User: The target is a bacterial luciferase domain-containing protein.

Target sequence: MNVTSPATSVLDEVRMWPGVSTQPTPRGSTAIVFEGHELGHVHADRGTLDLPLSDDRRAKVLAAARAKAWFENWVTQRLSNDGDAEDGIALLRESYDELRAGRDR

Starting minibinder: MEETKREVRRRRRLVRRLLKRYAKKYPNLVSREVFRNLEEEYENAKTQEELDDVKFWLDELAYYTAKRIAER

Modelled complex:
């Protein structure tokens, strides 16, 4: 049924969000950008999503095992199935909504 | 097969050396938790592909750490 990889599903979804674009990175990932802010990046060939989080969100995400610790304030999440893609989209949506709320204040 | 098992053992030794090297090289820039996660992935890896994934993450870590050092 799903001929689209979980990583591709994440990218297809976020590309529809107003103001979001994607662009390649030097490491071969696809960065997800909103108004000059990187929401995260996807390694489609490896099936992972890496994204920066605020300290408060990072602590909650790690405690809930929604992702694993990565470099600095980043977390990393495997995208092995459709459920993982939904979880990754939710993480990215939370970041997107935070940036939009800050802009509107 | 026998060759495949030898290839996996060789790759496992390589990745272990890299993991130990990077843990010593970046002890103050990369958290203990990140290395613990990578070590867990290493211990759970059974195939050459899984070991290559661990190596990929070590190379990513080295890249971002080097970039951070250059930005100081």
């Amino acid at each position: 049924m799903n001929v689209t990889s979980p990583a591709t599903s994440v990218l297809d979804e976020v590309r529809m969000w107003p103001g979001v674009s994607t662009q390649p990175t030097p490491r071969g990932s696809t960065a997800i950008v909103f108004e000059g802010h990187e929401l995260g990046h996807v390694h489609a060939d490896r099936g992972t999503l890496d994204l920066p989080l605020s300290d408060d969100r990072r602590a909650k995400v790690l405690a809930a095992a929604r992702a694993k610790a990565w470099f600095e304030n980043w977390v990393t999440q495997r995208l092995s199935n459709d459920g993982d893609a939904e979880d990754g989209i939710a993480l990215l949506r939370e970041s997107y909504d935070e940036l939009r709320a800050g802009r509107d204040r | 097969m026998e060759e495949t098992k030898r290839e996996v053992r060789r790759r496992r030794r390589l990745v272990r050396r890299l993991l130990k090297r990077y843990a010593k090289k970046y002890p103050n820039l990369v958290s203990r938790e990140v290395f613990r996660n990578l070590e867990e992935e290493y211990e759970n890896a059974k195939t050459q592909e899984e070991l290559d994934d661990v190596k990929f993450w070590l190379d990513e870590l080295a890249y971002y750490t080097a970039k951070r050092i250059a930005e100081r």

Reply: All structures here are predicted, and every binding outcome is computed from them rather than measured.

User: Real talk, is E33N/V34F/L61V in the binder bad news for binding?

Reply: Yes, predicted binding suffers badly. In the starting binder, E33 and V34 on helix 2 rest against target A69, V34 also meets target W70, and L61 on helix 3 touches target W70 and F71. The variant has no reliable placement. Phenylalanine may crowd this patch while valine leaves a gap. The start remains the working design.

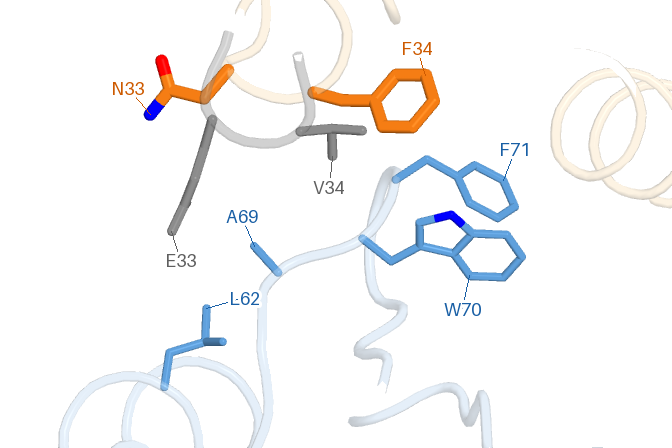
V34F/E33N near target L62, A69, W70 and F71, with old side chains gray, new ones orange and target residues blue. Only one of the repeated predictions is pictured each time, with dashes for its possible hydrogen bonds; only those that persist from model to model count as bonds in the text.

User: Give a verdict on L38T/E41S/F56I: tighter, looser, or the same?

Reply: Much looser, as predicted, with no dependable complex. The changes remove binder E41's salt bridges to target K68 and R78, the F56 ring lying against target H43 and R46, and a leucine grazing target W70. Any of these could matter.

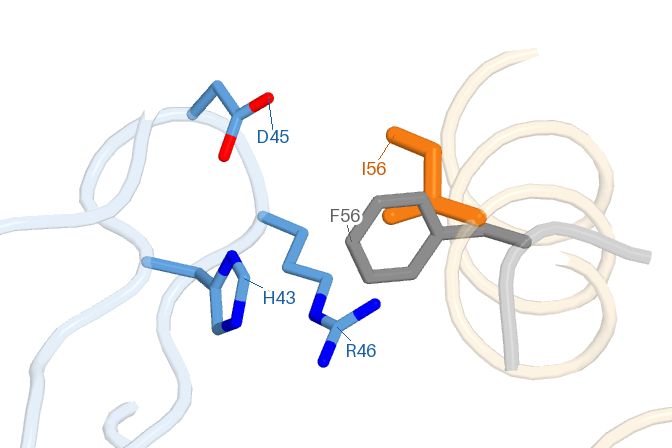
F56I beside target H43, D45 and R46.

User: Does F56H/D59E/R68S enhance binding?

Reply: No, it sharply reduces predicted binding and leaves the pose uncertain. Binder R68 touches target F71 and pairs with target E72, which serine is probably too short to do. Position 56 also becomes more polar, while the replaced D59 only brushes target R27.

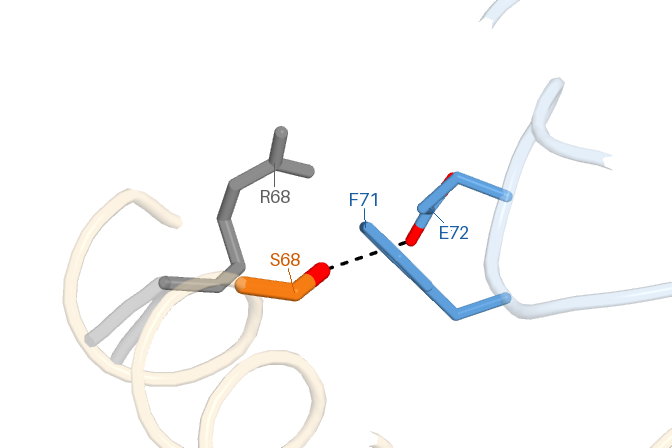
R68S beside target F71 and E72.

User: Which direction does binding move with F56T/E60Y/R68V?

Reply: Steeply downward in the prediction, with no trustworthy pose. Binder E60 contacts target W70 and forms a salt bridge with target R27. Neutral residues at 60 and 68 give up two charge pairs, which may compound the loss of the ring at 56.

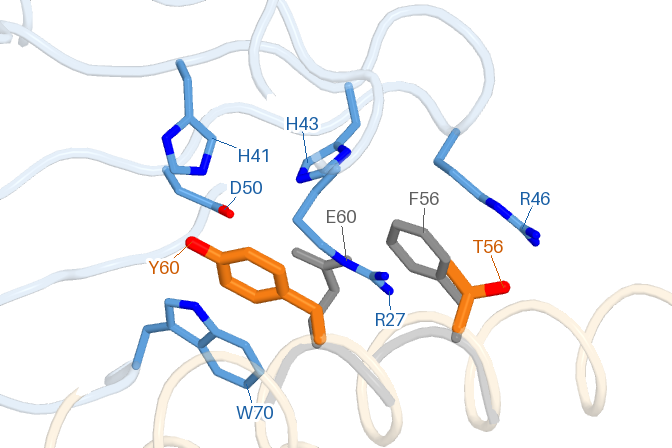
E60Y/F56T overlaid on the earlier pose, near target R27, H43, R46 and W70.

User: Were the binder to carry R6E/P27A/T65I, how would it fare?

Reply: Likely better than the working design, so these changes carry forward. On helix 3, T65 only skims target F71, whereas isoleucine settles against the ring, plausibly because it is larger and nonpolar. Binder L38 also gains packing against target W70. Positions 6, in helix 1, and 27, in a loop, make no lasting target contact before or after, though they could contribute indirectly.

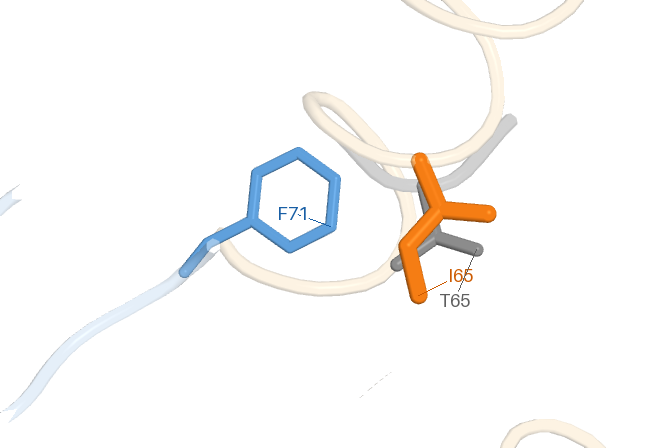
T65I beside target F71.

User: Does N37Q/D53Y/R68N retain less affinity than the working design?

Reply: Yes, far less is predicted, and the binder cannot be placed reliably. Binder N37 touches target K68 and hydrogen-bonds to target A69's backbone, a fit glutamine may overshoot. The other changes forfeit salt bridges to target R46 and E72.

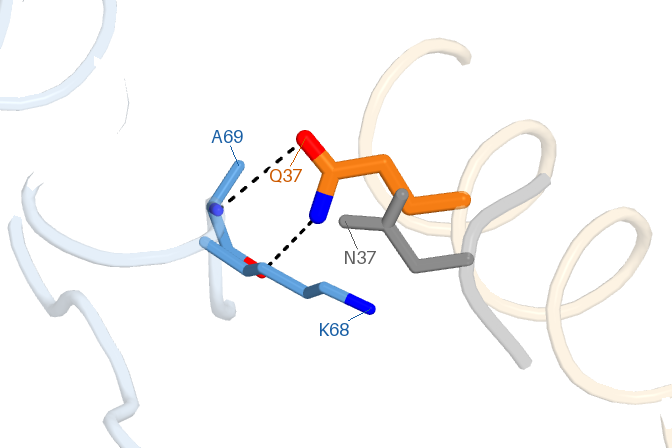
N37Q beside target K68 and A69.

User: Is E6R/E33I/I65V bad news for binding?

Reply: Yes, modelled binding suffers greatly. Valine trims the side chain meeting target F71, isoleucine replaces the glutamate beside target A69, and position 6 reverts to arginine. No credible pose emerges, and the old contacts do not explain so large a drop.

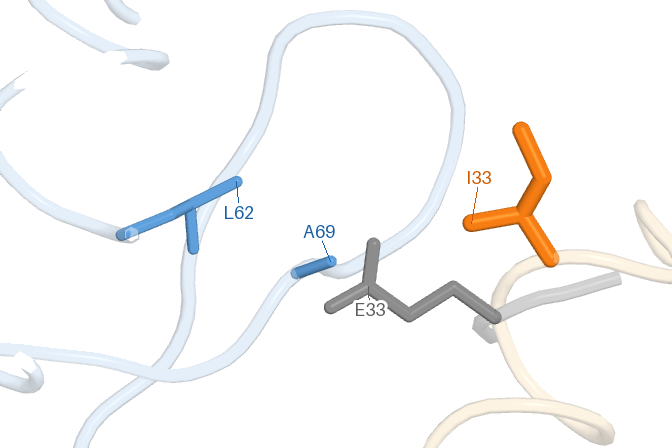
E33I beside target L62 and A69.

User: Your verdict on E33R/L61T/Y63G: tighter, looser, or the same?

Reply: Far looser in the prediction, with the pose unresolved. Alongside the charge reversal at 33, threonine puts a smaller, polar group by target W70 and F71. Glycine removes the ring resting on target R27 and may destabilize helix 3.

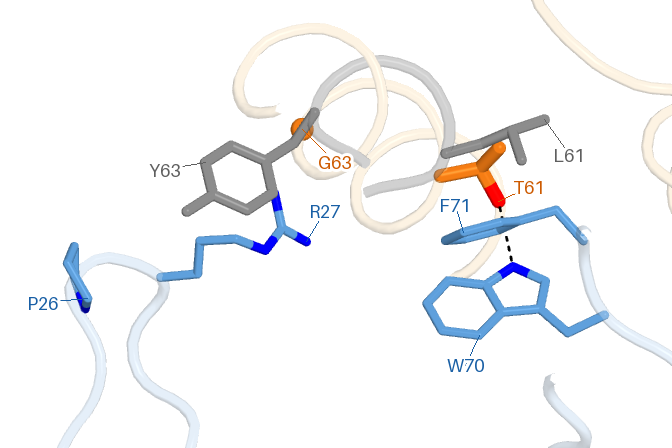
L61T/Y63G near target P26, R27, W70 and F71.

User: Does V34A/E41A/D53G enhance binding?

Reply: No, computed binding falls heavily, without a convincing complex. All three side chains shrink, probably thinning contact with target A69 and W70 while removing the acidic partners of target K68, R78 and R46.

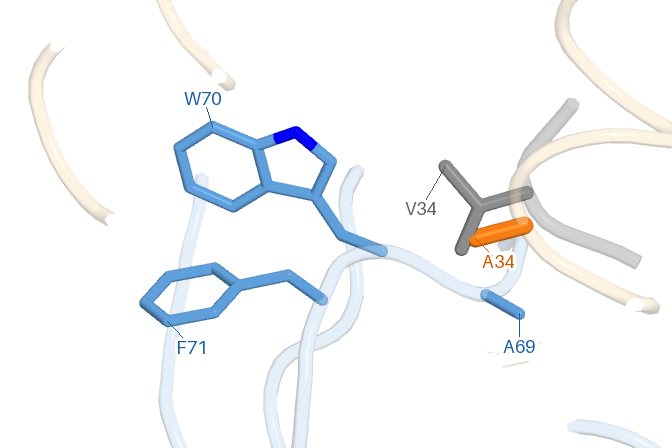
V34A beside target A69, W70 and F71.

User: Which way does binding move with D53T/E60D/Y63V?

Reply: Far downward, as modelled, and placement is uncertain. Threonine cannot replace binder D53's salt bridge to target R46. Binder E60 and Y63 both meet target R27; aspartate keeps the charge, but valine loses the ring. Threonine and valine also suit helices poorly, which may contribute.

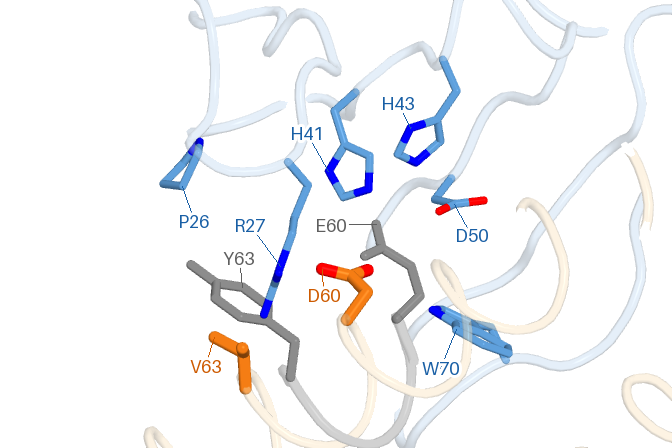
E60D/Y63V near target R27, H43 and W70.

User: How would a binder carrying L61S/Y63M/Y64V fare?

Reply: Likely much worse, with no settled pose predicted. Binder Y64 hydrogen-bonds to target H41 and, with L61, covers target F71. Shrinking both probably uncovers the aromatic patch, while methionine alters the contact with target R27.

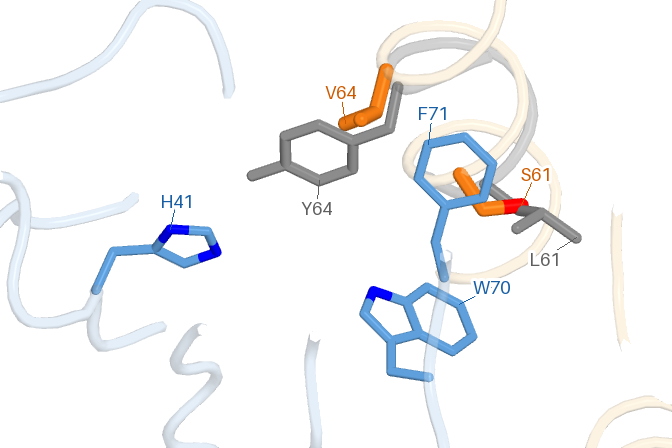
Y64V/L61S overlaid on the earlier pose, near target H41, W70 and F71.

User: Does L29I/E49R/Y64L retain less affinity than the working design?

Reply: No, it is predicted to hold more, and it becomes the working design. Binder L64 gives up tyrosine's hydrogen bond to target H41 but nestles against both target W70 and F71. In the binder's loop, I29 presses on that same F71, which leucine only grazes. On helix 3, R49 hydrogen-bonds to target D45's backbone where glutamate has no stable contact, though it sits near the like-charged target R46. Better coverage of the two rings may explain the gain, but this step isolates no single change.

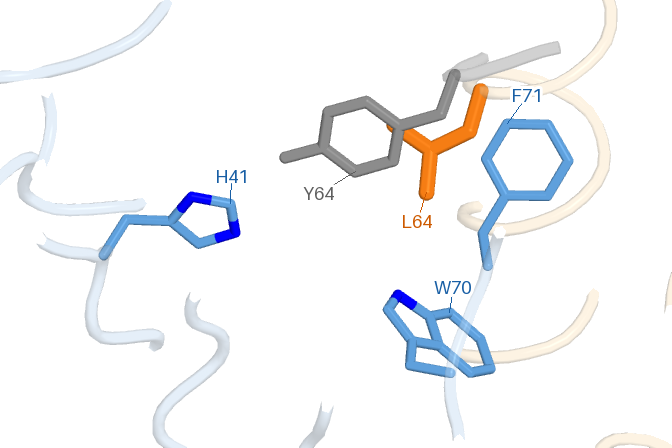
Y64L beside target H41, W70 and F71.

User: Real talk, is E33R/W57R/E60D bad news?

Reply: No, it's neutral news: predicted binding is about the same, and the working design stays. Binder R33 still touches target A69. Position 57 trades contact with target T48 for a salt bridge to D50, a hydrogen bond to T76 and packing against W70. Binder D60 still pairs with target R27 but lies near the acidic target D50, and binder E41 loses its bridge to target K68. Gains and losses may cancel.

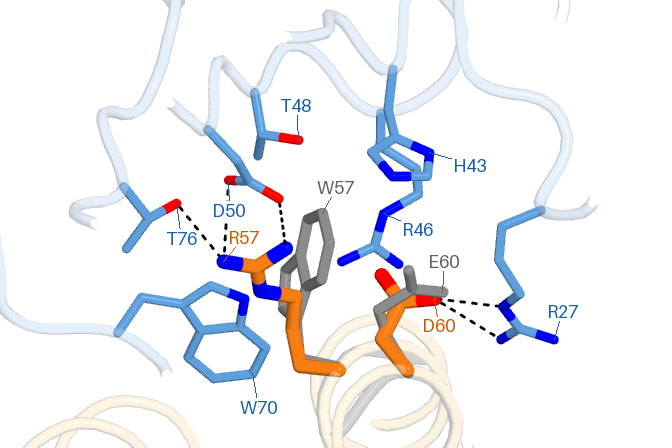
W57R/E60D near target R27, T48, D50, W70 and T76.

User: Give a verdict on E33V/N37R/L64N: tighter, looser, or the same?

Reply: Much looser by prediction, with no reliable pose. Polar asparagine is probably a poor substitute for leucine against target W70 and F71, although the changes facing target A69 and K68 may share the blame.

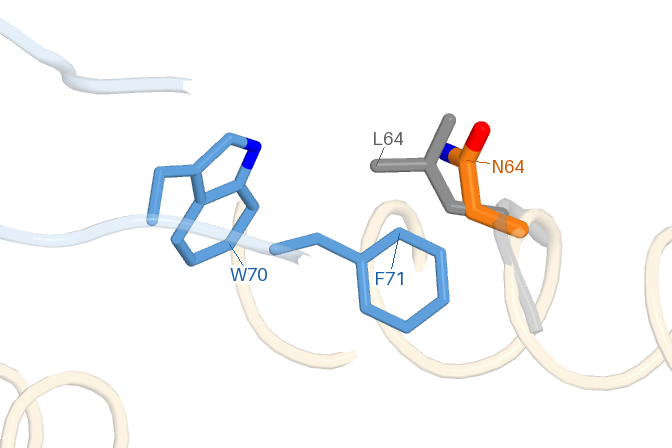
L64N overlaid on the earlier pose, beside target W70 and F71.

User: Does E41R/L64Y/I65L enhance binding?

Reply: No, it greatly reduces predicted binding. Binder position 41 loses its salt bridges to target K68 and R78 and now puts positive charge near R78, a plausible penalty. Binder Y64 meets target R27, H41 and F71 but no longer W70. Binder L65 keeps contact with target F71, while V30 and R68 lose theirs. Binder W57 gains target W70, and E60 hydrogen-bonds to target H43 but approaches the like-charged D50.

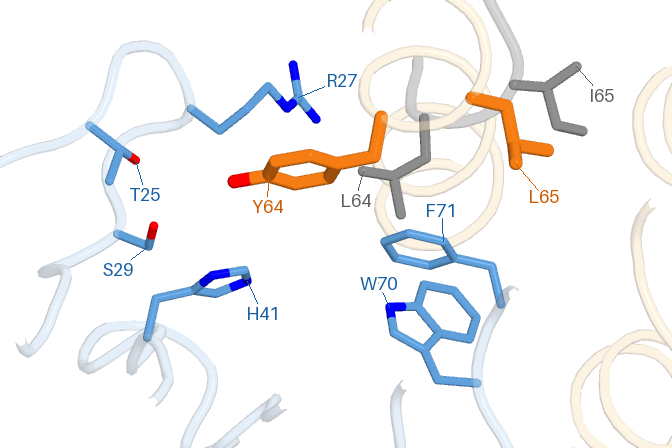
L64Y/I65L near target R27, H41, W70 and F71.

User: Which direction does binding move with E41D/Y63P/L64Y?

Reply: Sharply downward in the prediction, leaving no dependable pose. Proline removes the ring beside target R27 and probably distorts helix 3. Aspartate may fall short of target K68 and R78, and position 64 loses the leucine lying against target W70 and F71.

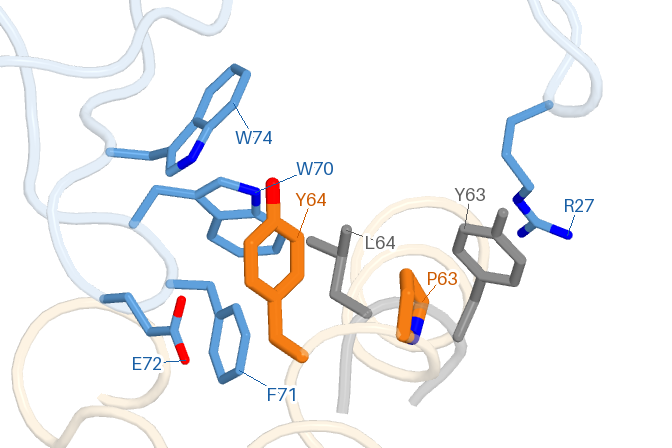
L64Y/Y63P overlaid on the earlier pose, near target R27, W70 and F71.

User: Which design comes out best?

Reply: The one carrying R6E/P27A/L29I/E49R/Y64L/T65I. It is predicted to bind far better than the start, with a confidently modelled interface.

Final sequence: MEETKEEVRRRRRLVRRLLKRYAKKYANIVSREVFRNLEEEYENAKTQRELDDVKFWLDELAYLIAKRIAER

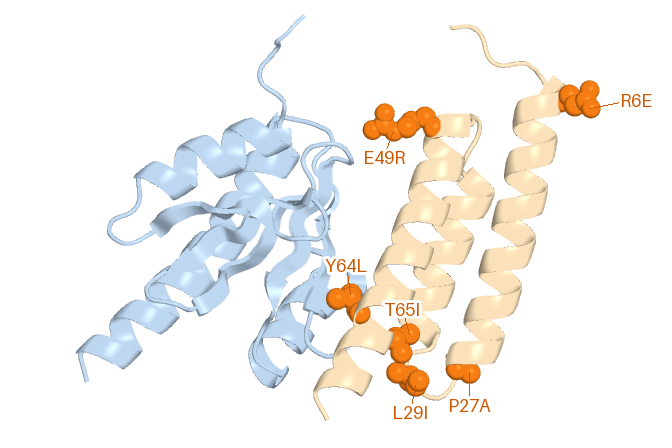
The whole final complex, with the target pale blue, the binder pale orange and side chains differing from the start as orange spheres.

User: What does this target want from a binder?

Reply: The predictions favor nonpolar side chains around target W70 and F71, supplied by binder I29, V30, V34, L38, L61, L64 and I65. Around that core they favor complementary charges: acids at binder 41, 53 and 60 for target K68 and R78, R46, and R27 respectively, and arginine at binder 68 for target E72. The best design also keeps the F56 ring against target H43 and R46, the Y63 ring against target R27, N37 against target K68, and R49 reaching target D45's backbone. Binder positions 33 and 57 accept arginine, at least together with E60D.

The predictions argue against small or polar residues at 61 and 64, removing or reversing the paired charges, and glycine or proline within helix 3. Because every step combines changes, each position's preference remains an inference.